User: The target is a UL30 family ribosomal protein from a Micrarchaeota archaeon.

Target sequence: MLIAIIRVRGSIGVTHKVAETMKQLHLTRKNHCVVIEETETLKGMLQKVKDYVTWGELTEETNKKISAKGKQPYRLNPPKGGFKGSIKQPYPKGALGNRKEKINDLVNRML

Starting minibinder sequence: SDKEYIFLTVAFFYDKMDEAYYAKPKSVEELKKAYEKIFKLAEKMIEEKFREEIMKTLREAAEEDIEKWKANHQ

The two are predicted to dock like this:
């Protein structure tokens, strides 16, 4: 199962542990996106960075579209219509955290 | 630690570069000028021991940014 992870927030308040995990995920810049196979290791890493990223299950259709942007990490545009919530709160009230299959809508608005 | 310094310093300047990238520069030259201002500041602020490594990282990121900016504005 492929997971798309998008960096939503910059480095304000970032600890060294969060910064190191972001580097390991290749999510060092805002609006960067990576596509990674889901593992227990990834779930643990996502919990460490959950206040800075949003993620969810990527469909094959959306993966084909984003892959056209070249190699990972993908540098996406700011989303058309915005993130539809605070970048400091978790989905659905805000932009952060696990948004499940709704990640595909977000990726398409950022292509 | 040395590792902490490098990670946090790169992250700080990446934020500055992202601000410039998304500030709707009107041309590649305008974006390059903004990055050069950031690099001048970085060279003054970064400890000498780490300056070469961090500056190389920032300049490589800027080259990638310029290429992506061109692709989006052609």
């Amino acid at each position: 199962m492929l997971i798309a992870i998008i960096r939503v927030r910059g480095s304000i308040g970032v600890t060294h542990k969060v910064a190191e995990t972001m580097k390991q995920l290749h999510l060092t810049r805002k609006n960067h996106c990576v596509v990674i196979e889901e593992t227990e290791t990834l779930k643990g890493m996502l919990q460490k960075v959950k206040d800075y990223v949003t993620w969810g299950e990527l469909t094959e259709e959306t993966n084909k579209k984003i892959s056209a942007k070249g190699k990972q990490p993908y540098r996406l545009n700011p989303p058309k219509g915005g993130f539809k919530g605070s970048i400091k709160q978790p989905y659905p009230k805000g932009a952060l955290g696990n948004r499940k299959e709704k990640i595909n809508d977000l990726v398409n608005r950022m292509l | 630690s040395d590792k902490e310094y490098i990670f946090l310093t790169v992250a700080f300047f990446y934020d500055k570069m992202d601000e410039a990238y998304y500030a709707k520069p009107k041309s590649v030259e305008e974006l390059k000028k903004a990055y050069e201002k950031i690099f001048k500041l970085a060279e003054k602020m970064i400890e000498e021991k780490f300056r070469e490594e961090i500056m190389k990282t920032l300049r490589e990121a800027a080259e990638e940014d310029i290429e992506k900016w061109k692709a989006n504005h052609q």

Model: Every structure here, and every gain, loss or tie in binding, is computed rather than measured.

User: For the D65I variant, which way does binding move?

Model: Downward: predicted binding deteriorates, so the starting design remains the running best. Binder Asp65, in helix 3, forms salt bridges with target Arg29 and Arg75. Isoleucine cannot pair with either charge, which probably explains why the variant has no reliable placement on the target.

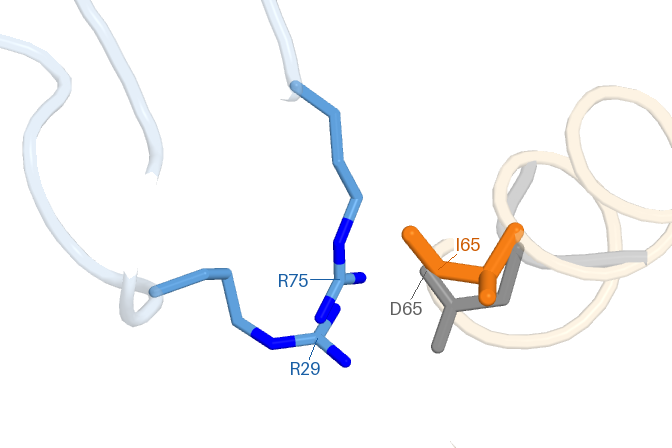
D65I laid onto the earlier pose near target Arg29 and Arg75, with the old side chain gray, the new one orange and target residues blue. Each close-up shows one of several predicted models, with close polar atoms joined by dashes; the text counts only contacts that most of the models share.

User: Should K3E+M17L be considered a downgrade from the running best?

Model: No, it is predicted to be a lateral move and is not kept. Both helix 1 sites are peripheral: position 3 goes from grazing target His16 to grazing Lys23, and position 17 still only brushes target Arg29. The pose shifts, with binder Phe7 trading target His16 and Glu20 for Met22 and Thr28, to no net benefit.

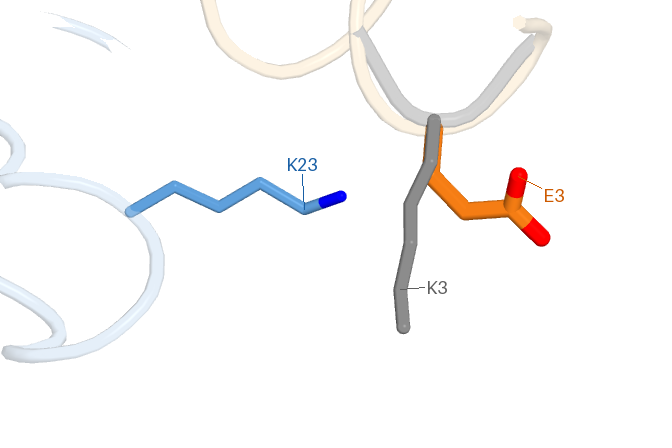
K3E near target Lys23, with the old binder laid onto the new pose.

User: Rank D15R against the running best: which binds more strongly?

Model: The running best, by prediction. Binder Asp15, in helix 1, nestles against target Gly10 and Ser11, hydrogen bonding to the serine's backbone and side chain. Arginine is much longer and donates hydrogen bonds instead of accepting them, a likely mismatch for this loop. No dependable pose emerges.

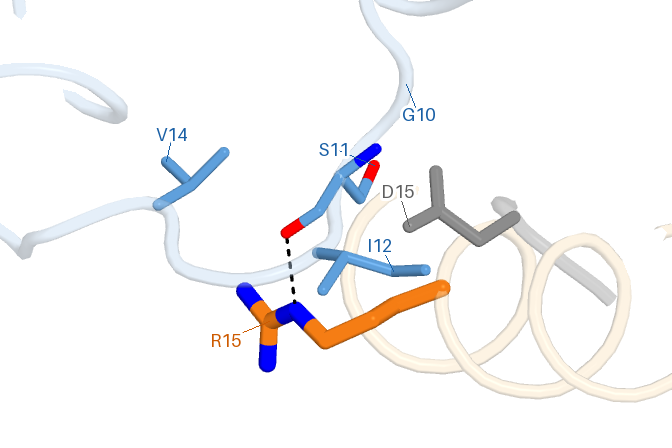
D15R beside target Gly10, Ser11, Ile12 and Val14.

User: If E4D+A61K were built, would it beat the running best?

Model: Probably not; it is expected to fall short, and its placement is uncertain. Binder Glu4 rests against target His16, which the shorter aspartate may not reach. Binder Ala61, in helix 3, skims target Arg29, so lysine would bring like charges together. Either mutation could be responsible.

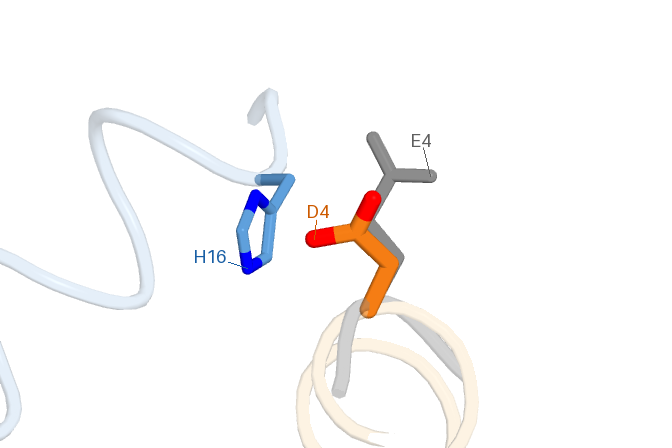
E4D laid onto the earlier pose near target His16.

User: In which direction does D15N take binding?

Model: Downward in the prediction, with no trustworthy pose. Asparagine is about the size of binder Asp15, but it is neutral and replaces one accepting oxygen with a donor group. This suggests that the loop at target Ser11 needs the carboxylate itself, beyond a side chain that fits.

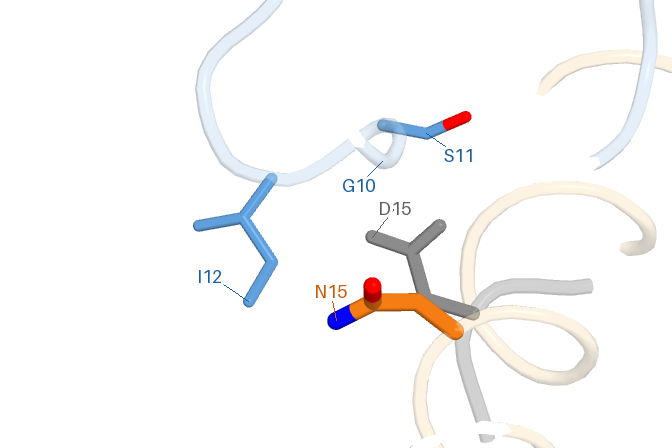
D15N beside target Gly10, Ser11 and Ile12.

User: Is Y14A+A61S a downgrade?

Model: Yes, a predicted downgrade, without a well-defined complex. Binder Tyr14, in helix 1, lies against target Thr28 and Arg29, and alanine removes the ring covering them. That seems more consequential than adding a hydroxyl at binder position 61, on the fringe of target Arg29, but the two are not separated.

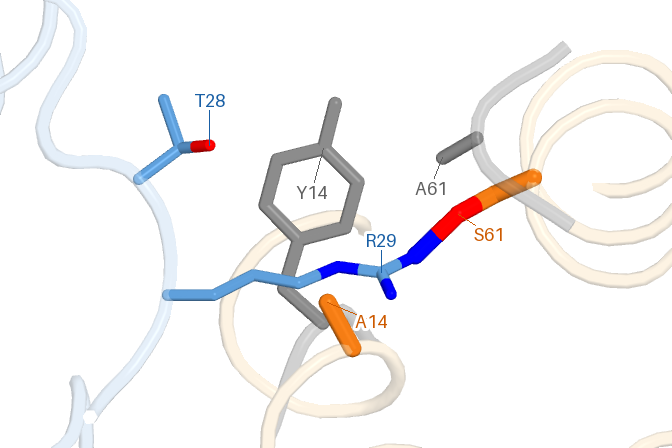
Y14A and A61S near target Thr28 and Arg29.

User: Which is stronger, D18E+K68G or the running best?

Model: The running best is modelled as stronger, and the variant finds no settled position. Binder Asp18 forms salt bridges with target Arg29 and Arg75 and hydrogen bonds to the Lys30 backbone; a longer acid may upset that geometry. Glycine removes binder Lys68's contacts with target Pro73 and Arg75 and could loosen helix 3. Both are plausible causes.

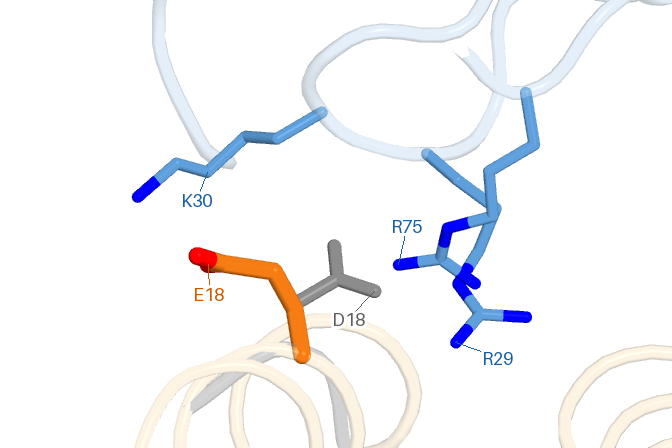
D18E laid onto the earlier pose among target Arg29, Lys30 and Arg75.

User: Would F7L outdo the running best?

Model: Most likely yes, by a large predicted margin, and it becomes the running best. In helix 1, binder Phe7 lies against His16, Glu20 and Lys23 of a target helix. Leucine contacts His16, Ala19 and Glu20, while binder Asp18 gains packing against target Lys30. The smaller, branched side chain apparently seats better, reaching the little alanine that the ring misses.

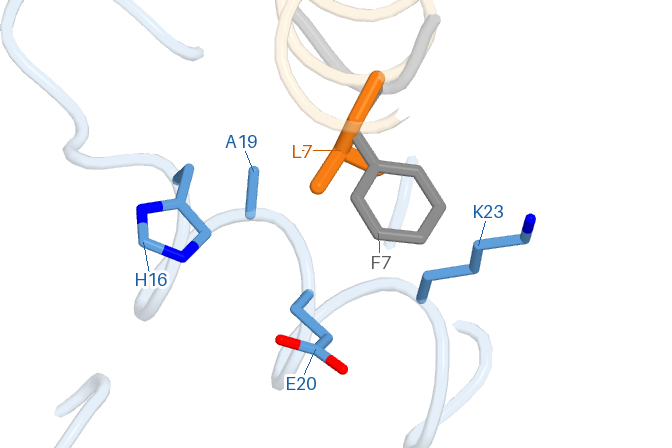
F7L against target His16, Ala19, Glu20 and Lys23.

User: What direction does binding take with K68E+N72R?

Model: Upward: predicted binding improves, and both helix 3 mutations are carried forward. Binder Lys68 has no stable contact in the F7L design, whereas Glu68 lies along target Arg75 and forms a salt bridge with it. Binder Asn72 only grazes target Asn77, whereas Arg72 hydrogen bonds to it and to the backbone of Arg75, also resting against that residue.

Either may contribute, despite binder Leu7 losing target His16 and binder Tyr22 losing its packing against target Arg75.

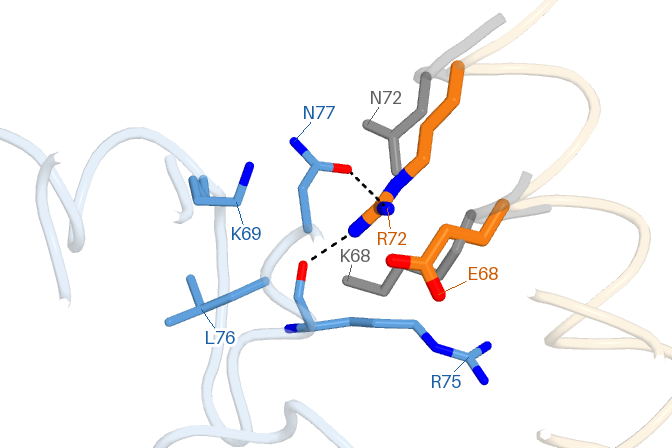
K68E and N72R near target Lys69, Arg75, Leu76 and Asn77.

User: Does E4R+L7H count as a downgrade?

Model: Yes, according to the prediction. Binder Arg4 still touches target His16 but loses the hydrogen bond that Glu4 now makes there. Binder His7 hydrogen bonds to that histidine but gives up leucine's contacts with target Ala19, Glu20 and Lys23. The lost packing may outweigh the new polar contacts, which include one from binder Asp15 to target Ser11.

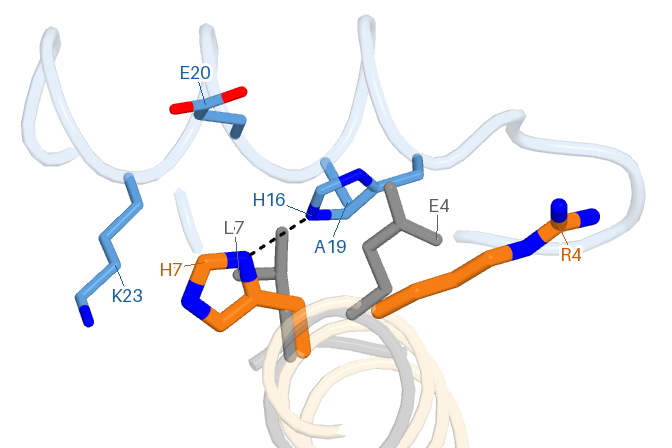
E4R and L7H near target His16, Ala19, Glu20 and Lys23.

User: How does L7Q+A61I rank against the running best?

Model: The running best is predicted to be far stronger, and the variant cannot be placed with confidence. Glutamine puts a polar amide where binder Leu7 covers target Ala19 and the nonpolar stems of Glu20 and Lys23. Isoleucine at binder position 61 might also crowd target Arg29, so the cause stays ambiguous.

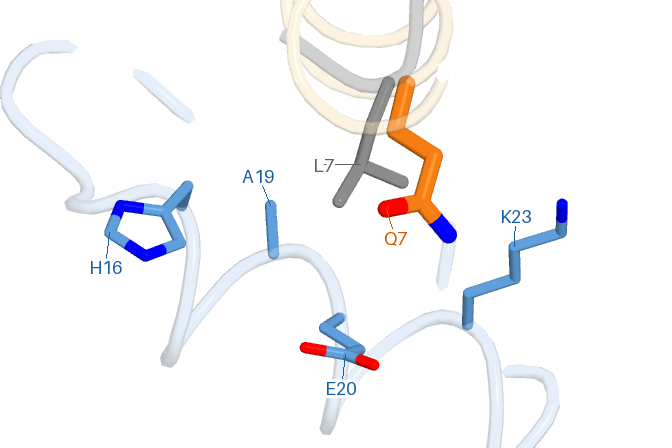
L7Q laid onto the earlier pose near target His16, Ala19, Glu20 and Lys23.

User: Assuming E48P were built, would it come out ahead?

Model: Probably not; the two are expected to be even, and it is not kept. Binder position 48, in helix 3, makes no lasting target contact as either residue. Proline often disrupts helices, but here it seems to leave the interface undisturbed.

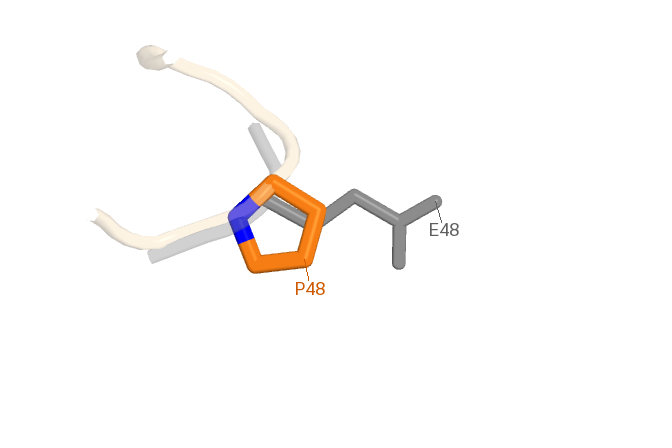
E48P, with no target residue close enough to be drawn.

User: Which way does A11L+R72Q move binding?

Model: Upward in the prediction, making this the running best. Binder Ala11, in helix 1, scarcely reaches target Ser11, while leucine contacts Ser11, Ala19 and Thr28, plausibly filling spare room. Binder Gln72 keeps the hydrogen bond to target Asn77 but drops arginine's contacts with Arg75, and binder Leu8 loses target His16. The added leucine packing is the likelier benefit, though this pair alone cannot establish that.

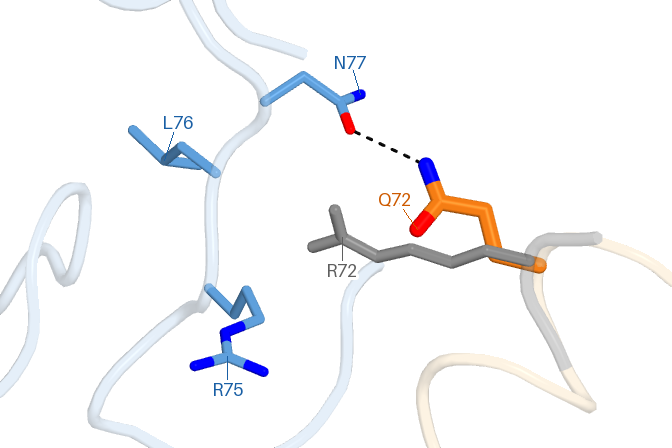
R72Q near target Arg75, Leu76 and Asn77.

User: Should Y14L+Q72R be considered a downgrade?

Model: Yes, a computed downgrade. Binder Leu14 keeps tyrosine's contact with target Arg29 but loses Thr28. Binder Arg72 regains its contacts with target Arg75, yet sits near the like charge of target Lys69. Lost coverage and repulsion could each play a part.

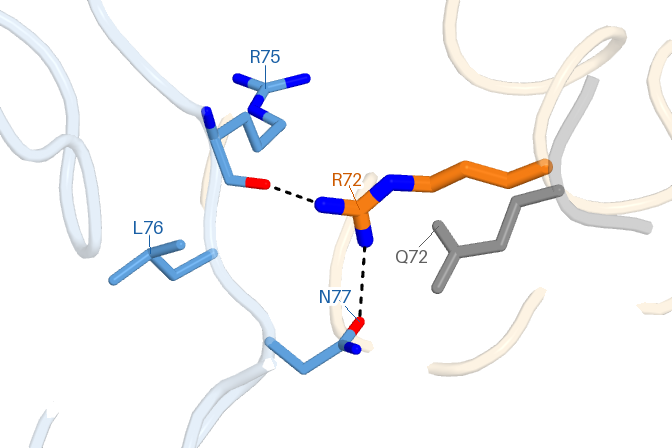
Q72R near target Arg75, Leu76 and Asn77.

User: Rank E19D+I54V against the running best: which is stronger?

Model: Neither; they look equivalent in the prediction, so the running best stands. Binder Asp19, in helix 1, makes a salt bridge with target Lys30 that Glu19 lacks, while binder position 54, in helix 3, stays out of contact. The extra ion pair brings no evident gain, perhaps because water competes for both charges.

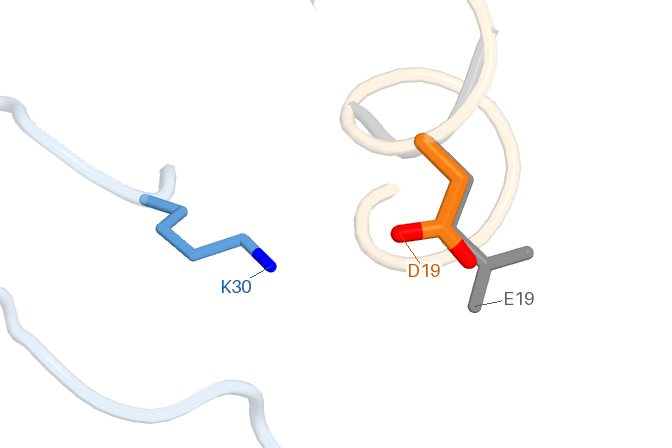
E19D near target Lys30.

User: Would Y14L+V28A beat the running best?

Model: Probably not; it is predicted to fall short. Binder position 28, in helix 2, has no regular target contact before or after, and binder Leu14 again holds target Arg29 but loses Thr28. Two setbacks sharing Y14L suggest that tyrosine's broad ring matters, although the alanine could affect the binder's own packing.

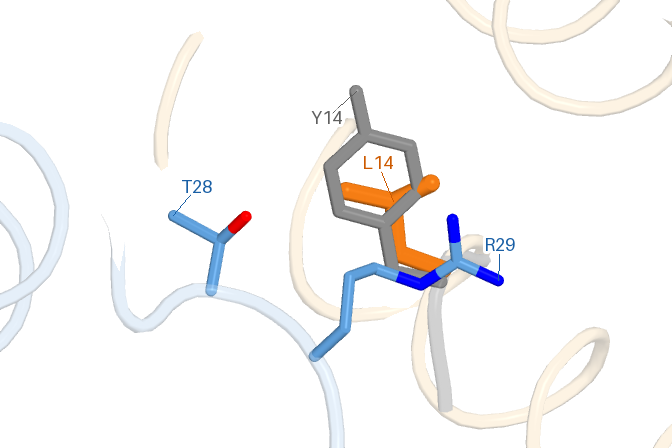
Y14L beside target Thr28 and Arg29.

User: For L7W+L11S, what is the direction of any change?

Model: Steeply downward, as modelled. Binder Trp7 retains only target Lys23, losing Ala19 and Glu20, and binder Ser11 merely brushes the target's Ser11, losing Ala19 and Thr28. Binder Asp18 also loses packing against target Arg29, while binder Asp15 adds a hydrogen bond to target Ser11. One side chain seems too bulky and the other too small and polar, leaving target Ala19 without either leucine.

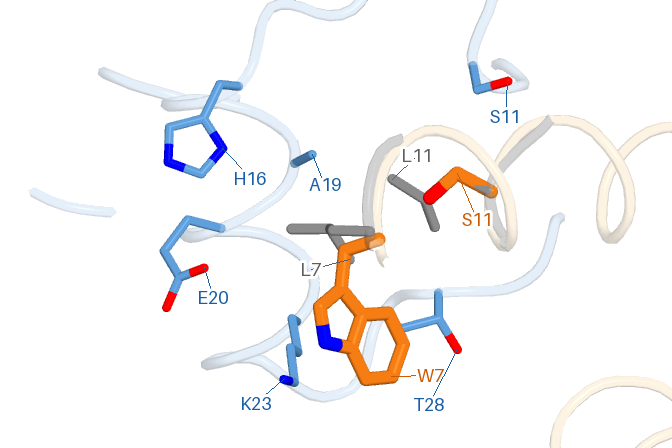
L7W and L11S near target Ser11, His16, Ala19, Glu20, Lys23 and Thr28.

User: Is D15V+Y22F a downgrade from the running best?

Model: Yes, a large predicted one, with no credible pose. Valine cannot reproduce binder Asp15's hydrogen bond to the backbone of target Ser11. Binder Tyr22, in helix 1, sits against target Asn31 and Pro78 and bonds to the Leu76 backbone, presumably through the hydroxyl that phenylalanine lacks. Given the earlier sensitivity of position 15, the hydroxyl's own worth remains unclear.

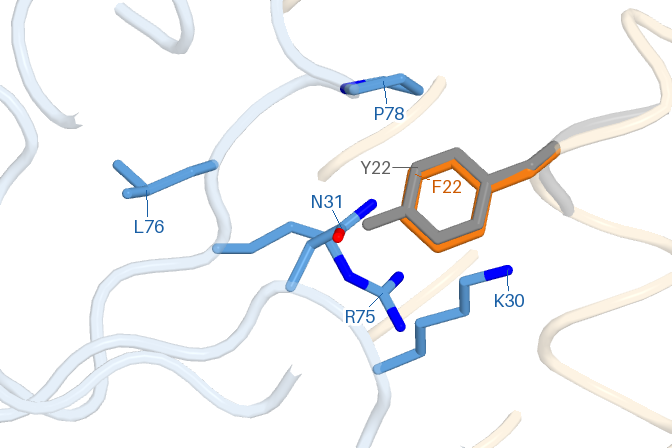
Y22F laid onto the earlier pose near target Lys30, Asn31, Arg75, Leu76 and Pro78.

User: Which binds more strongly, F12K+Q72R or the running best?

Model: Neither; they are predicted to be about equal, and the variant is not kept. Binder position 12, in helix 1, stays clear of the target. Binder Arg72 keeps the bond to target Asn77 and adds contacts with Arg75, without apparent benefit. If arginine and glutamine are interchangeable here, A11L probably drove the earlier gain and Y14L the loss when paired with Q72R.

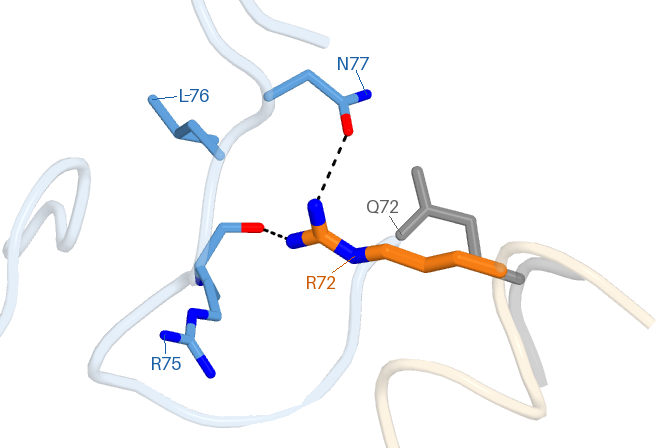
Q72R beside target Arg75, Leu76 and Asn77.

User: Which design is best overall?

Model: The one carrying F7L+A11L+K68E+N72Q, which has a confidently modelled interface and is predicted to bind far better than the starting design.

Its sequence: SDKEYILLTVLFFYDKMDEAYYAKPKSVEELKKAYEKIFKLAEKMIEEKFREEIMKTLREAAEEDIEEWKAQHQ

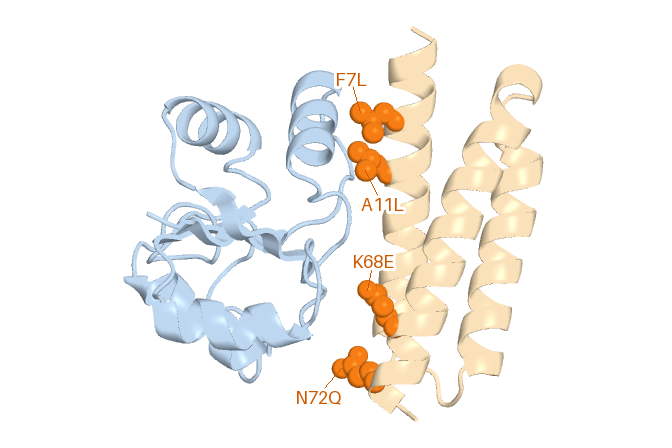
The whole final complex, with the target pale blue, the binder pale orange and side chains that differ from the start as orange spheres.

User: What does this target want from a binder?

Model: The predictions favor medium-sized nonpolar side chains around target Ala19, supplied by leucines at binder positions 7 and 11. They also favor acids facing target Arg29 and Arg75: binder Asp18 and Asp65 engage both, and Glu68 adds a salt bridge to Arg75.

Binder position 15 appears to need aspartate at the target's Gly10 and Ser11 loop, and position 14 a broad ring spanning target Thr28 and Arg29. Binder Tyr21 against target Arg75, Tyr22 at the target Leu76 backbone and Glu4 beside target His16 complete the surface, though none is tested alone. At binder position 72, either glutamine or arginine can hydrogen bond to target Asn77.

The predictions argue against replacing binder Asp15 or Asp65 and, with less certainty because those mutations come in pairs, against lengthening Asp18, shrinking residues 11 or 14, or putting a polar or bulky side chain at 7. Mutations away from the interface, or an extra salt bridge to target Lys30, show no predicted benefit.